A phenylalanine at the very end of the chain is the most distinctive residue of this site, sitting on a tail beside a largely hydrophobic patch of helices. The target is the C-terminal domain of probable glutathione S-transferase 7 from Caenorhabditis elegans, and the binder is a nanobody. All structures and outcomes here are computed, with a model judging each interface in place of an experiment.

Target: CAWEEAQVNSVADQFKDYLNEVRPYFMVKMGFAEGDLDALAKDVFLPGFKKHYGFFANFLKSAGSGYLVGDSLTFVDLLVAQHTADLLAANAALLDEFPQFKAHQEKVHSNANIKKWLETRPVTPF

Starting nanobody: QVQLQESGGGSVQAGGSLKLSCAASGRPLEYYDIGWFRQAPGQDREFVATITRTGSTNYADSVKGRFTISRDNAKNTGYLQMNSLKPEDTAVYYCAAEFSYLLFPEIEEDYWGQGTQVTVSS

This is the structural model for those sequences.
């Protein structure tokens, strides 16, 4: 519905703001830029992560469903859950302050439709 | 500068095995899907196998059950284990990497290696 669509767009805008704030860290981490990765982790990534995961926690609490918006899975859950999974793989301790996002990631990624999509999606880069 | 370098090719008898490696420099492969392709003389380049950034695999029907794609992100390397090789597997094998990290969807980068020859004798 229009109300849920507006809420999804709001969470997506928050995720974009997060990405903009942490972008310098990730550009160095991914090898697209040079820089002091440890300093960027401390001064850019960690503050941005804590600030924005705090906002995402508020969305999760307001929905009350285990999803970020309403009662059902939406694309913002997929974005946040995949990012959470990447963070857990890199440093599981990052999510100690946000255990609800460990649970959120598990819920999203155990969804049968998502698992089927991930296992069967075509990868034809050429 | 990003480079993919294949190794492990060579000549084997039919029924034999080879393991190809695809080593990357300049970019962490953990943000990329990895694919193997092959080209026999006079033929178009043909899909062989892919492994996504998150570990999902897909294979051409002609190699299913015989080939296994894998990756080791800590070593920045992808692999293709080729068992039960047949003369029709003879080709130059190319490794490819496509950026697939959804956090930054505007980034569109893909790379190819130079290729490594695999020759299977009857």
């Amino acid at each position: 519905c229009a109300w849920e669509e507006a809420q999804v767009n709001s969470v997506a805008d928050q995720f974009k703001d997060y990405l903009n704030e942490v972008r310098p860290y990730f550009m160095v981490k991914m090898g697209f830029a040079e820089g002091d990765l440890d300093a960027l982790a401390k001064d850019v990534f960690l503050p941005g992560f804590k600030k924005h995961y705090g906002f995402f926690a508020n969305f999760l609490k307001s929905a009350g469903s285990g999803y970020l918006v309403g009662d059902s899975l939406t694309f913002v859950d997929l974005l946040v859950a995949q990012h959470t999974a990447d963070l857990l793989a890199a440093n599981a301790a990052l999510l100690d302050e946000f255990p609800q996002f460990k649970a959120h990631q598990e819920k999203v990624h155990s969804n049968a439709n998502i698992k089927k999509w991930l296992e069967t999606r075509p990868v034809t880069p050429f | 500068q990003v480079q993919l370098q294949e190794s492990g090719g060579g000549s084997v008898q039919a029924g034999g095995s080879l393991k190809l490696s695809c080593a990357a420099s300049g970019r962490p492969l953990e943000y990329y899907d990895i694919g193997w392709f092959r080209q026999a003389p006079g033929q178009d380049r043909e899909f062989v196998a892919t492994i996504t950034r998150t570990g999902s695999t897909n294979y051409a029907d002609s190699v299913k059950g015989r080939f296994t794609i894998s990756r080791d992100n800590a070593k920045n390397t992808g692999y293709l284990q080729m068992n039960s090789l047949k003369p029709e597997d003879t080709a130059v094998y190319y490794c490819a990497a496509e950026f697939s990290y959804l956090l930054f969807p505007e980034i569109e980068e893909d790379y190819w290696g130079q290729g490594t020859q695999v020759t299977v004798s009857s």

Numbering runs sequentially along each chain, with no antibody scheme, and all mutations are in the binder. In the starting model, the binder's CDR3 covers the helices, its CDR1 meets target residues K29 to F32, and its framework F37 rests against the tail at target P125 and F126. This design is the first running best.

## Trial 1: CDR3 position 104

F104L is disfavored by the calculation. Binder F104 lies against target R23, F26, M27 and M30, while the leucine variant cannot be placed reliably. Leucine is still hydrophobic, so the likely problem is losing a broad ring that spans this stretch of helix.

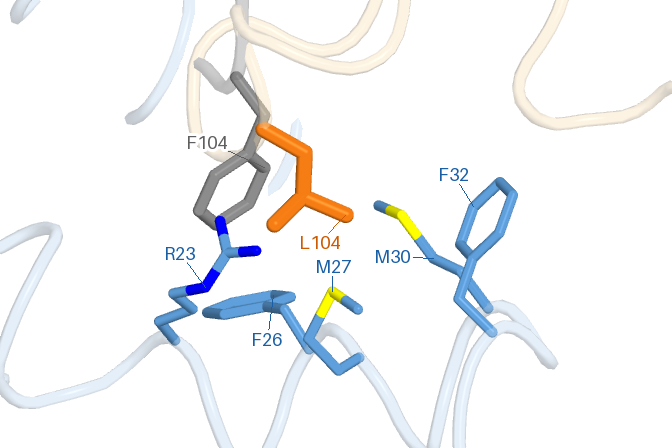
F104L near target R23, F26, M27 and M30, with the old side chain gray, the new one orange and target residues blue. In every panel, a dashed line is a polar contact in that particular model; the text counts only contacts that most of the models share.

## Trial 2: CDR3 positions 98 and 103

E98R+L103F is neither favored nor disfavored by the calculation. Binder R98 reaches target F126, which E98 does not steadily touch. At 103, phenylalanine keeps leucine's contacts with target F15, L19 and H83, and trades F26 for L79 and Q82. A ring evidently fits here, but the pair brings no net gain and is not kept.

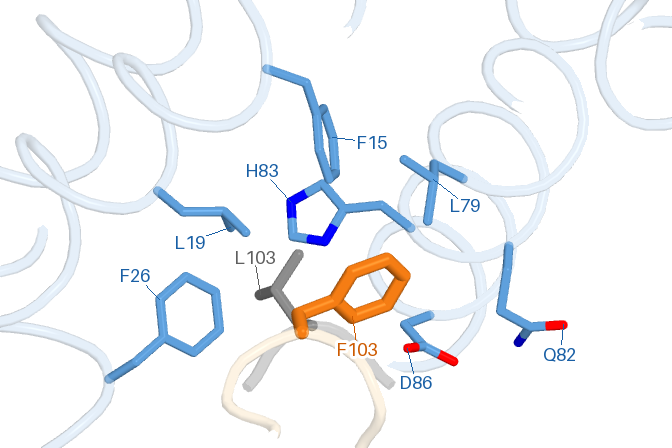
L103F among target F15, L19, F26, L79, Q82 and H83.

## Trial 3: CDR2 and CDR3

The calculation disfavors S56V+Y101H. Binder S56 only grazes target E119, whereas Y101 leans on target M30 and D86. The variant has no dependable pose. A smaller, more polar histidine may cover the methionine less well, though the valine could also be responsible.

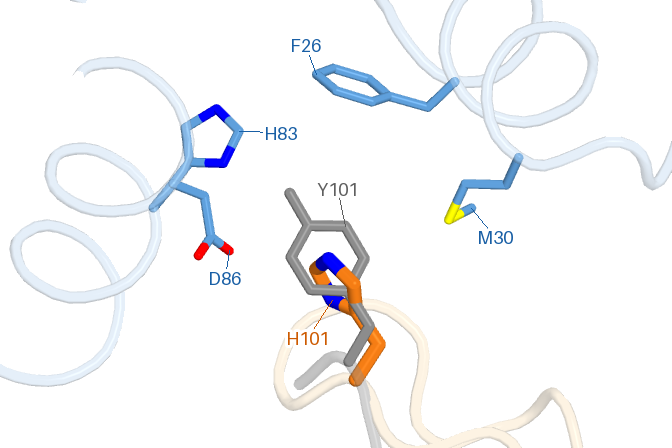
Y101H beside target F26, M30, H83 and D86.

## Trial 4: CDR1 position 28

P28Y is disfavored by the calculation. Binder P28 touches target M30, and with tyrosine the model settles on no clear arrangement. Proline is compact and restricts the backbone, so the replacement may loosen CDR1 or crowd it.

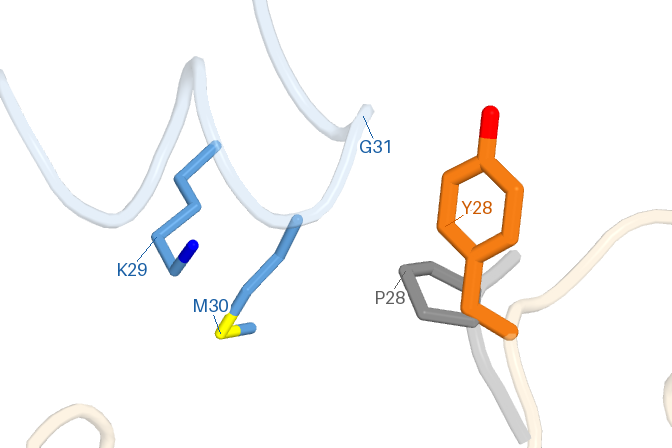
P28Y next to target K29, M30 and G31.

## Trial 5: Positions 96 and 106

A96K+E106Y comes out disfavored. At the base of CDR3, binder A96 contacts target F126, while farther along E106 forms a salt bridge with target R23. The variant's placement is uncertain. Tyrosine cannot supply that charge pairing, a plausible cost, but the two mutations are not separated here.

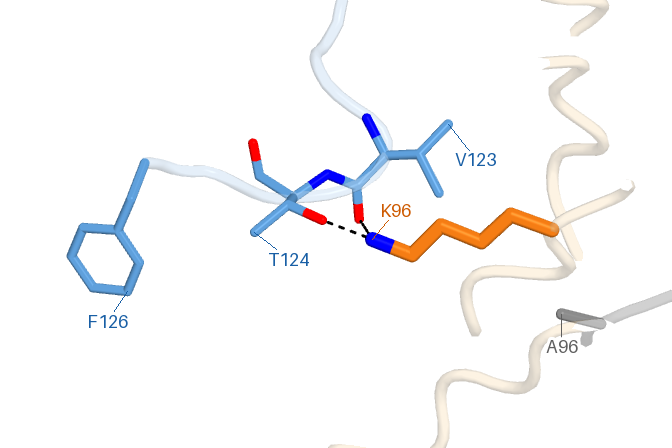
A96K near target V123, T124 and F126.

## Trial 6: Positions 27 and 110

The calculation strongly disfavors R27L+D110L and finds no convincing pose. Binder R27 in CDR1 hydrogen-bonds to the backbone of target G31 and lies against G31 and F32. Leucine's side chain cannot make that bond. Binder D110 has no steady target contact, so any harm from changing it is probably indirect, perhaps through CDR3 shape.

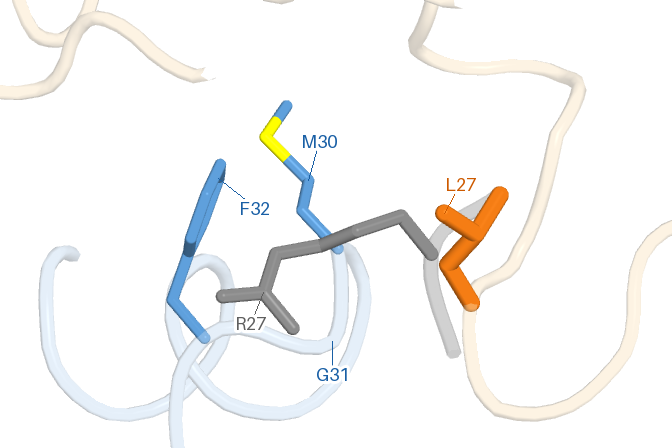
R27L by target M30, G31 and F32.

## Trial 7: CDR3 position 109

E109M is disfavored by the calculation. Binder E109 rests against target F32, and the methionine variant has no trustworthy pose. Methionine might seem the better neighbor for a ring, so the contact does not explain this result.

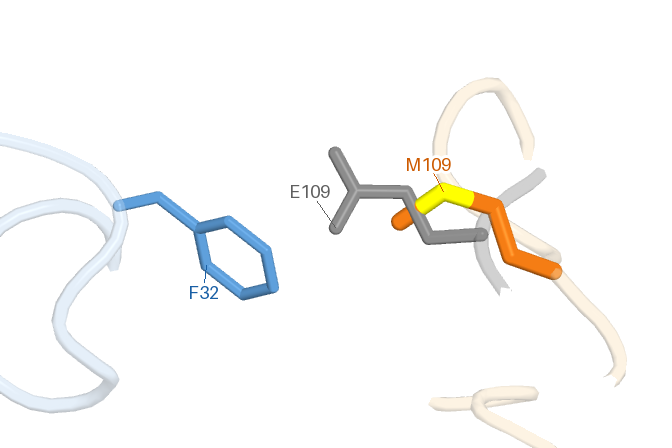
E109M beside target F32.

## Trial 8: Positions 50 and 109

T50I+E109I is strongly disfavored, with no reliable placement. Binder T50 in CDR2 just brushes target V123, and E109 borders target F32. Both hydrophobic replacements at 109 have now fared poorly, hinting that its charge or polarity matters, although T50I may contribute here.

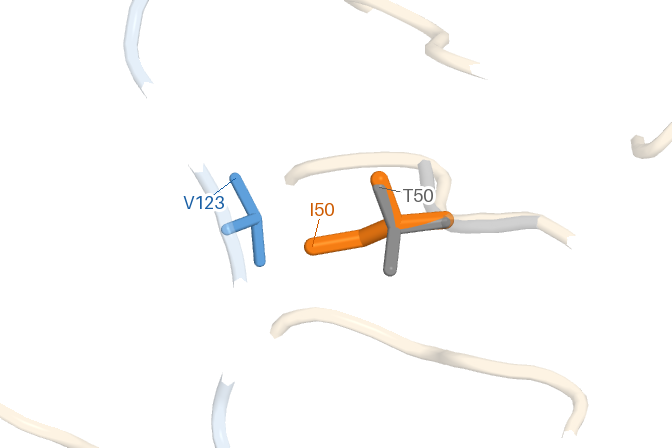
T50I near target V123, with the variant laid onto the earlier design's pose.

## Trial 9: The base of CDR3

A96K+A97I is favored by the calculation and becomes the running best. Binder A96 touches target F126 beforehand, but neither K96 nor I97 has a steady target contact in this model. Binder R27 also stops leaning on target G31, and L103 on target F26.

The contacts do not explain the gain; the larger side chains may support the loop differently. Since A96K is acceptable here, E106Y becomes the likelier liability in trial 5.

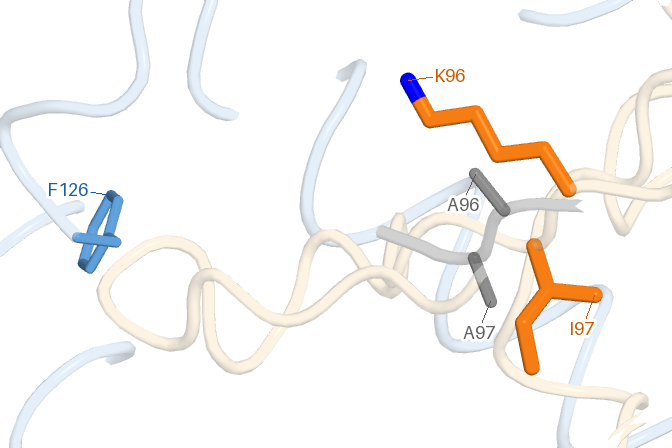
A96K+A97I near target F126.

## Trial 10: Positions 32 and 102

The calculation disfavors Y32V+L102Y. In the running best, binder Y32 in CDR1 lightly touches target F32, and binder L102 in CDR3 meets target Q82. The variant's pose is unresolved. Removing one ring could weaken support between the loops, and adding the other could cause crowding, but neither effect is isolated.

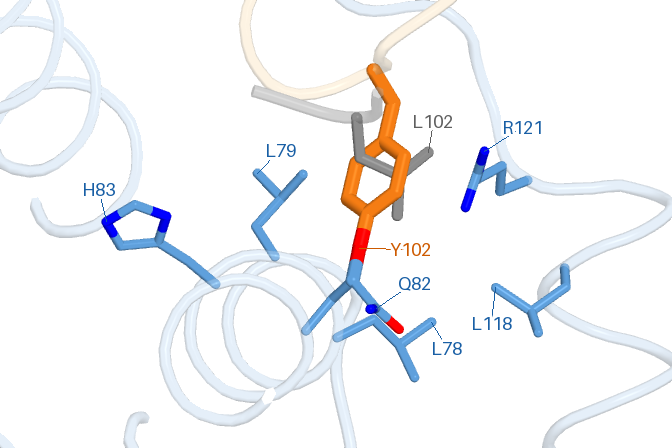
L102Y near target L79, Q82, H83 and R121.

## Trial 11: CDR3 positions 99 and 103

F99D+L103G is heavily disfavored by the calculation. Binder F99 covers target M30 and F32, while L103 sits against target F15, L19 and H83. No credible pose remains. Placing a charge against one hydrophobic patch while stripping the side chain from another probably removes much of CDR3's grip.

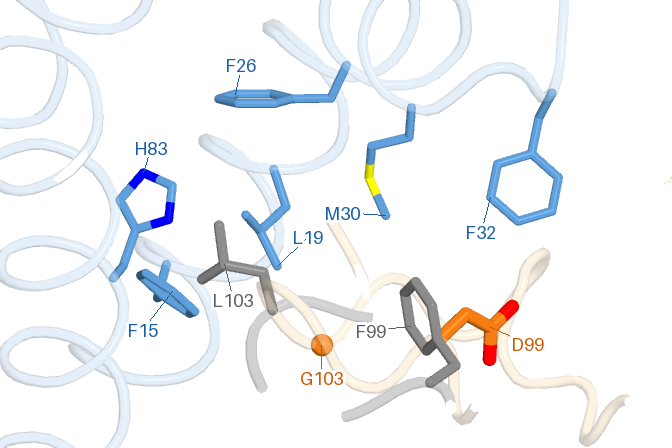
F99D+L103G among target F15, L19, M30, F32 and H83.

## Trial 12: CDR3 positions 98 and 103

The calculation favors E98K+L103Y, and both mutations join the running best. Binder K98 reaches target F126, where E98 has no steady contact. Y103 retains leucine's contacts with target F15, L19 and H83 and adds Q82 and D86. It also hydrogen-bonds to the D86 side chain and the backbone of Q82 and H83. Elsewhere, binder I107 picks up target M27.

Tyrosine seems suited to a pocket with hydrophobic walls and polar groups within reach. The similar pair in trial 2 lacks the hydroxyl and is neutral, although it also differs at 96, 97 and 98.

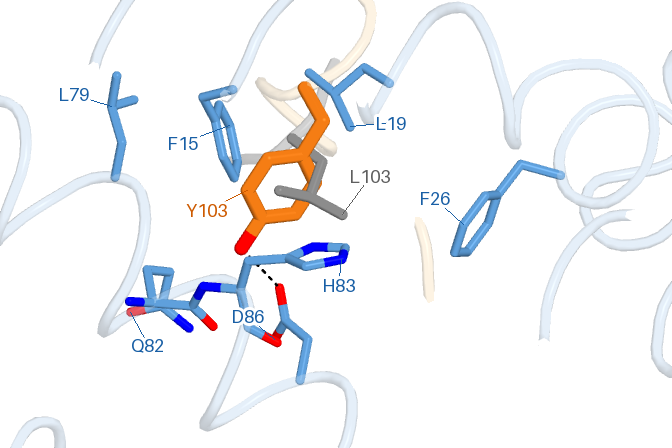
L103Y among target F15, L19, Q82, H83 and D86.

## Trial 13: CDR3 position 103

Y103N is disfavored by the calculation. Asparagine still touches target F15 and Q82 and bonds to the backbone of L79, but it loses L19, H83, D86 and tyrosine's hydrogen bonds. Binder L102 gains contact with target F26 and H83, including a backbone hydrogen bond to H83. Meanwhile CDR1 loses its links from R27, P28 and E30 to target G31, M30 and K29, respectively. A short polar side chain apparently cannot replace the ring's reach.

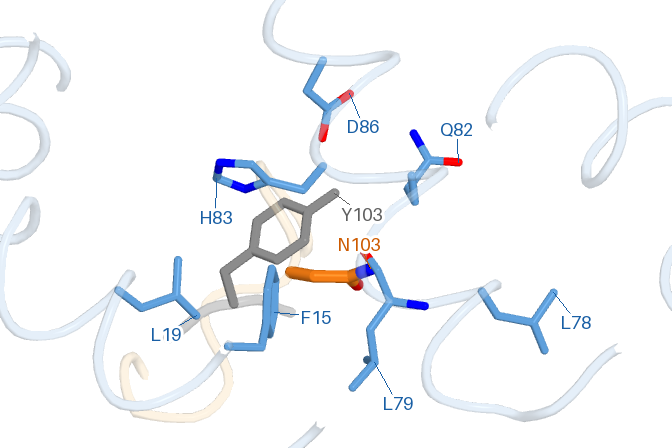
Y103N near target F15, L19, L79, Q82, H83 and D86.

## Trial 14: CDR3 positions 98 and 103

K98L+Y103F is strongly disfavored. It replaces the binder lysine touching target F126 and removes the hydroxyl that bonds around target Q82, H83 and D86. The model cannot place this variant with confidence, and either loss could contribute.

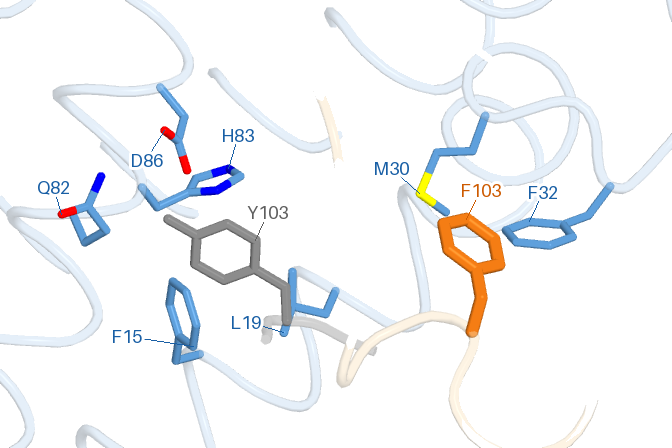
Y103F near target F15, L19, Q82, H83 and D86, with the variant laid onto the earlier design's pose.

## Trial 15: CDR3 position 102

L102P is strongly favored by the calculation and is carried into the running best. Neither the leucine, at this stage, nor the proline makes a steady target contact, so contacts offer no explanation. Proline may hold the loop in a shape that presents binder Y101, Y103 and F104 to the helices, which a tyrosine at 102 would not enforce.

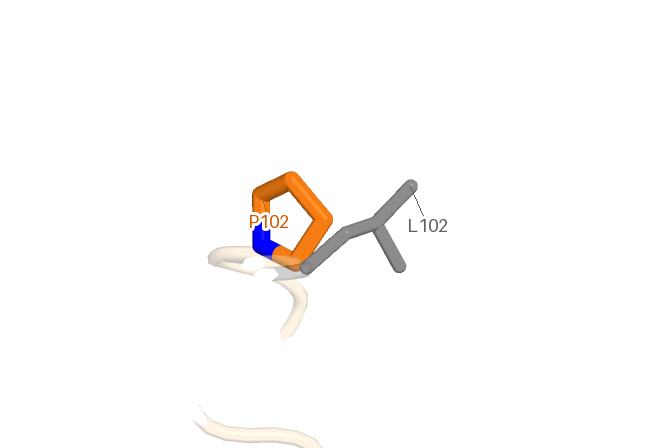
L102P, with no target residue close enough to be drawn.

## Trial 16: CDR3 positions 98 and 103

The calculation strongly disfavors K98E+Y103L, which restores both starting residues. Binder E98 still touches target F126, so that contact is not unique to lysine. L103 meets target F15, L19, F26 and H83, but the D86 contact and the hydrogen bonds disappear, and binder I107 loses target M27. Even with P102 present, the pair from trial 12 matters.

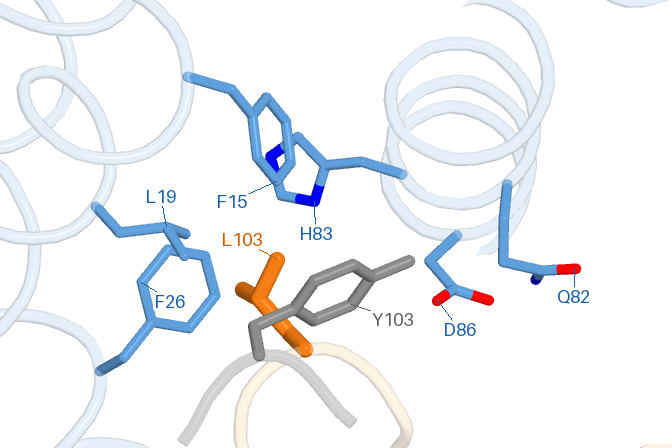
Y103L among target F15, L19, F26, H83 and D86.

## Trial 17: CDR3 position 103

Y103F alone is disfavored by the calculation. The ring stays against target F15, L19 and H83 and adds L79 and Q82, but loses D86 and the hydrogen bonds. Binder Y101 also slips off target F26. Because only the hydroxyl is removed, this is the cleanest evidence that it contributes to predicted binding.

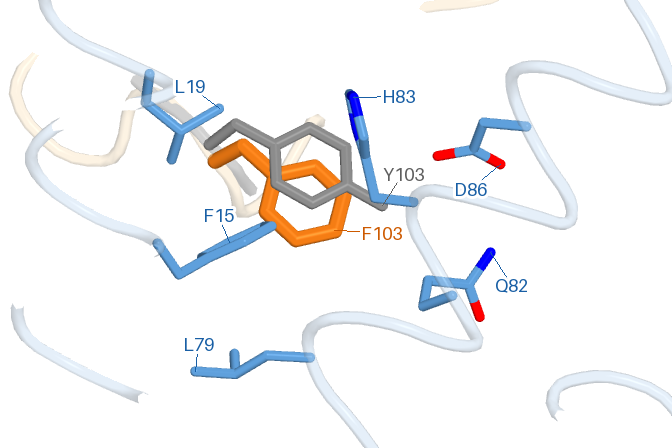
Y103F among target F15, L19, L79, Q82, H83 and D86.

## Trial 18: CDR3 positions 103 and 107

Y103L+I107L is strongly disfavored by the calculation. Binder L107 touches target M27 and F32 just as isoleucine does. L103 keeps target F15, L19 and H83 but gives up D86 and the hydrogen bonds. The visible loss is at 103, though a cost from the altered branching at 107 cannot be excluded.

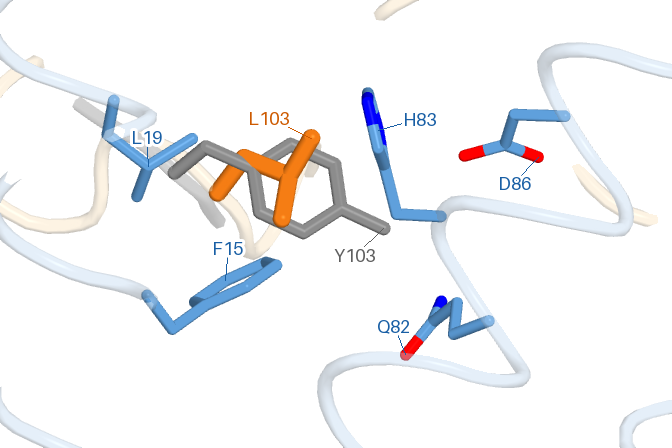
Y103L near target F15, L19, Q82, H83 and D86.

## The overall best and what the target wants

The best design comes from trial 15 and carries A96K+A97I+E98K+L102P+L103Y. The calculation strongly favors it over the start, and its predicted interface is confident.

Final nanobody: QVQLQESGGGSVQAGGSLKLSCAASGRPLEYYDIGWFRQAPGQDREFVATITRTGSTNYADSVKGRFTISRDNAKNTGYLQMNSLKPEDTAVYYCKIKFSYPYFPEIEEDYWGQGTQVTVSS

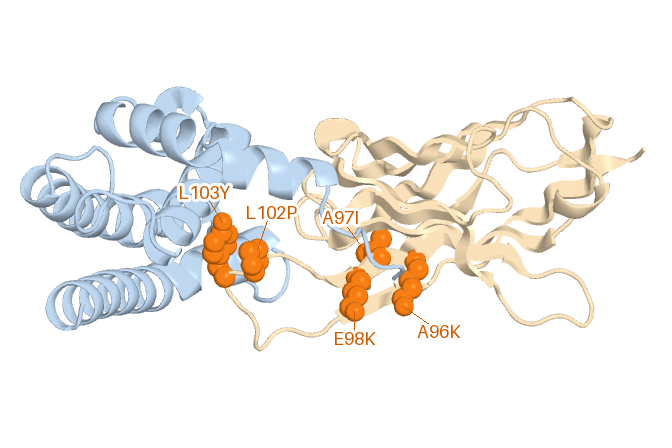
The final complex, with the target pale blue, the binder pale orange and side chains that differ from the start as orange spheres.

The predictions favor a tyrosine at binder 103, with its ring against target F15, L19 and H83 and its hydroxyl within reach of D86 and the helix backbone. They also favor proline at 102, probably for loop shape, and a ring at 104 across target R23, F26, M27 and M30. Binder F99, Y101 and I107 complete the hydrophobic cover over the helix and target F32, though they are changed only in pairs.

In the final model, binder D33, F37, T50, K96 and K98 surround target F126. K96 with I97, and K98 with Y103, are supported as pairs. Around the edge, the favored design keeps salt bridges from binder E30, R53 and E106 to target K29, D86 and R23, respectively, and the hydrogen bond from binder R27 to target G31.

The predictions argue against shrinking the CDR3 aromatics, dropping the hydroxyl at 103, putting a bulky ring in place of P28, or making polar edge residues such as E109 hydrophobic. They favor a well-shaped loop with aromatics at its center and its polar surroundings intact.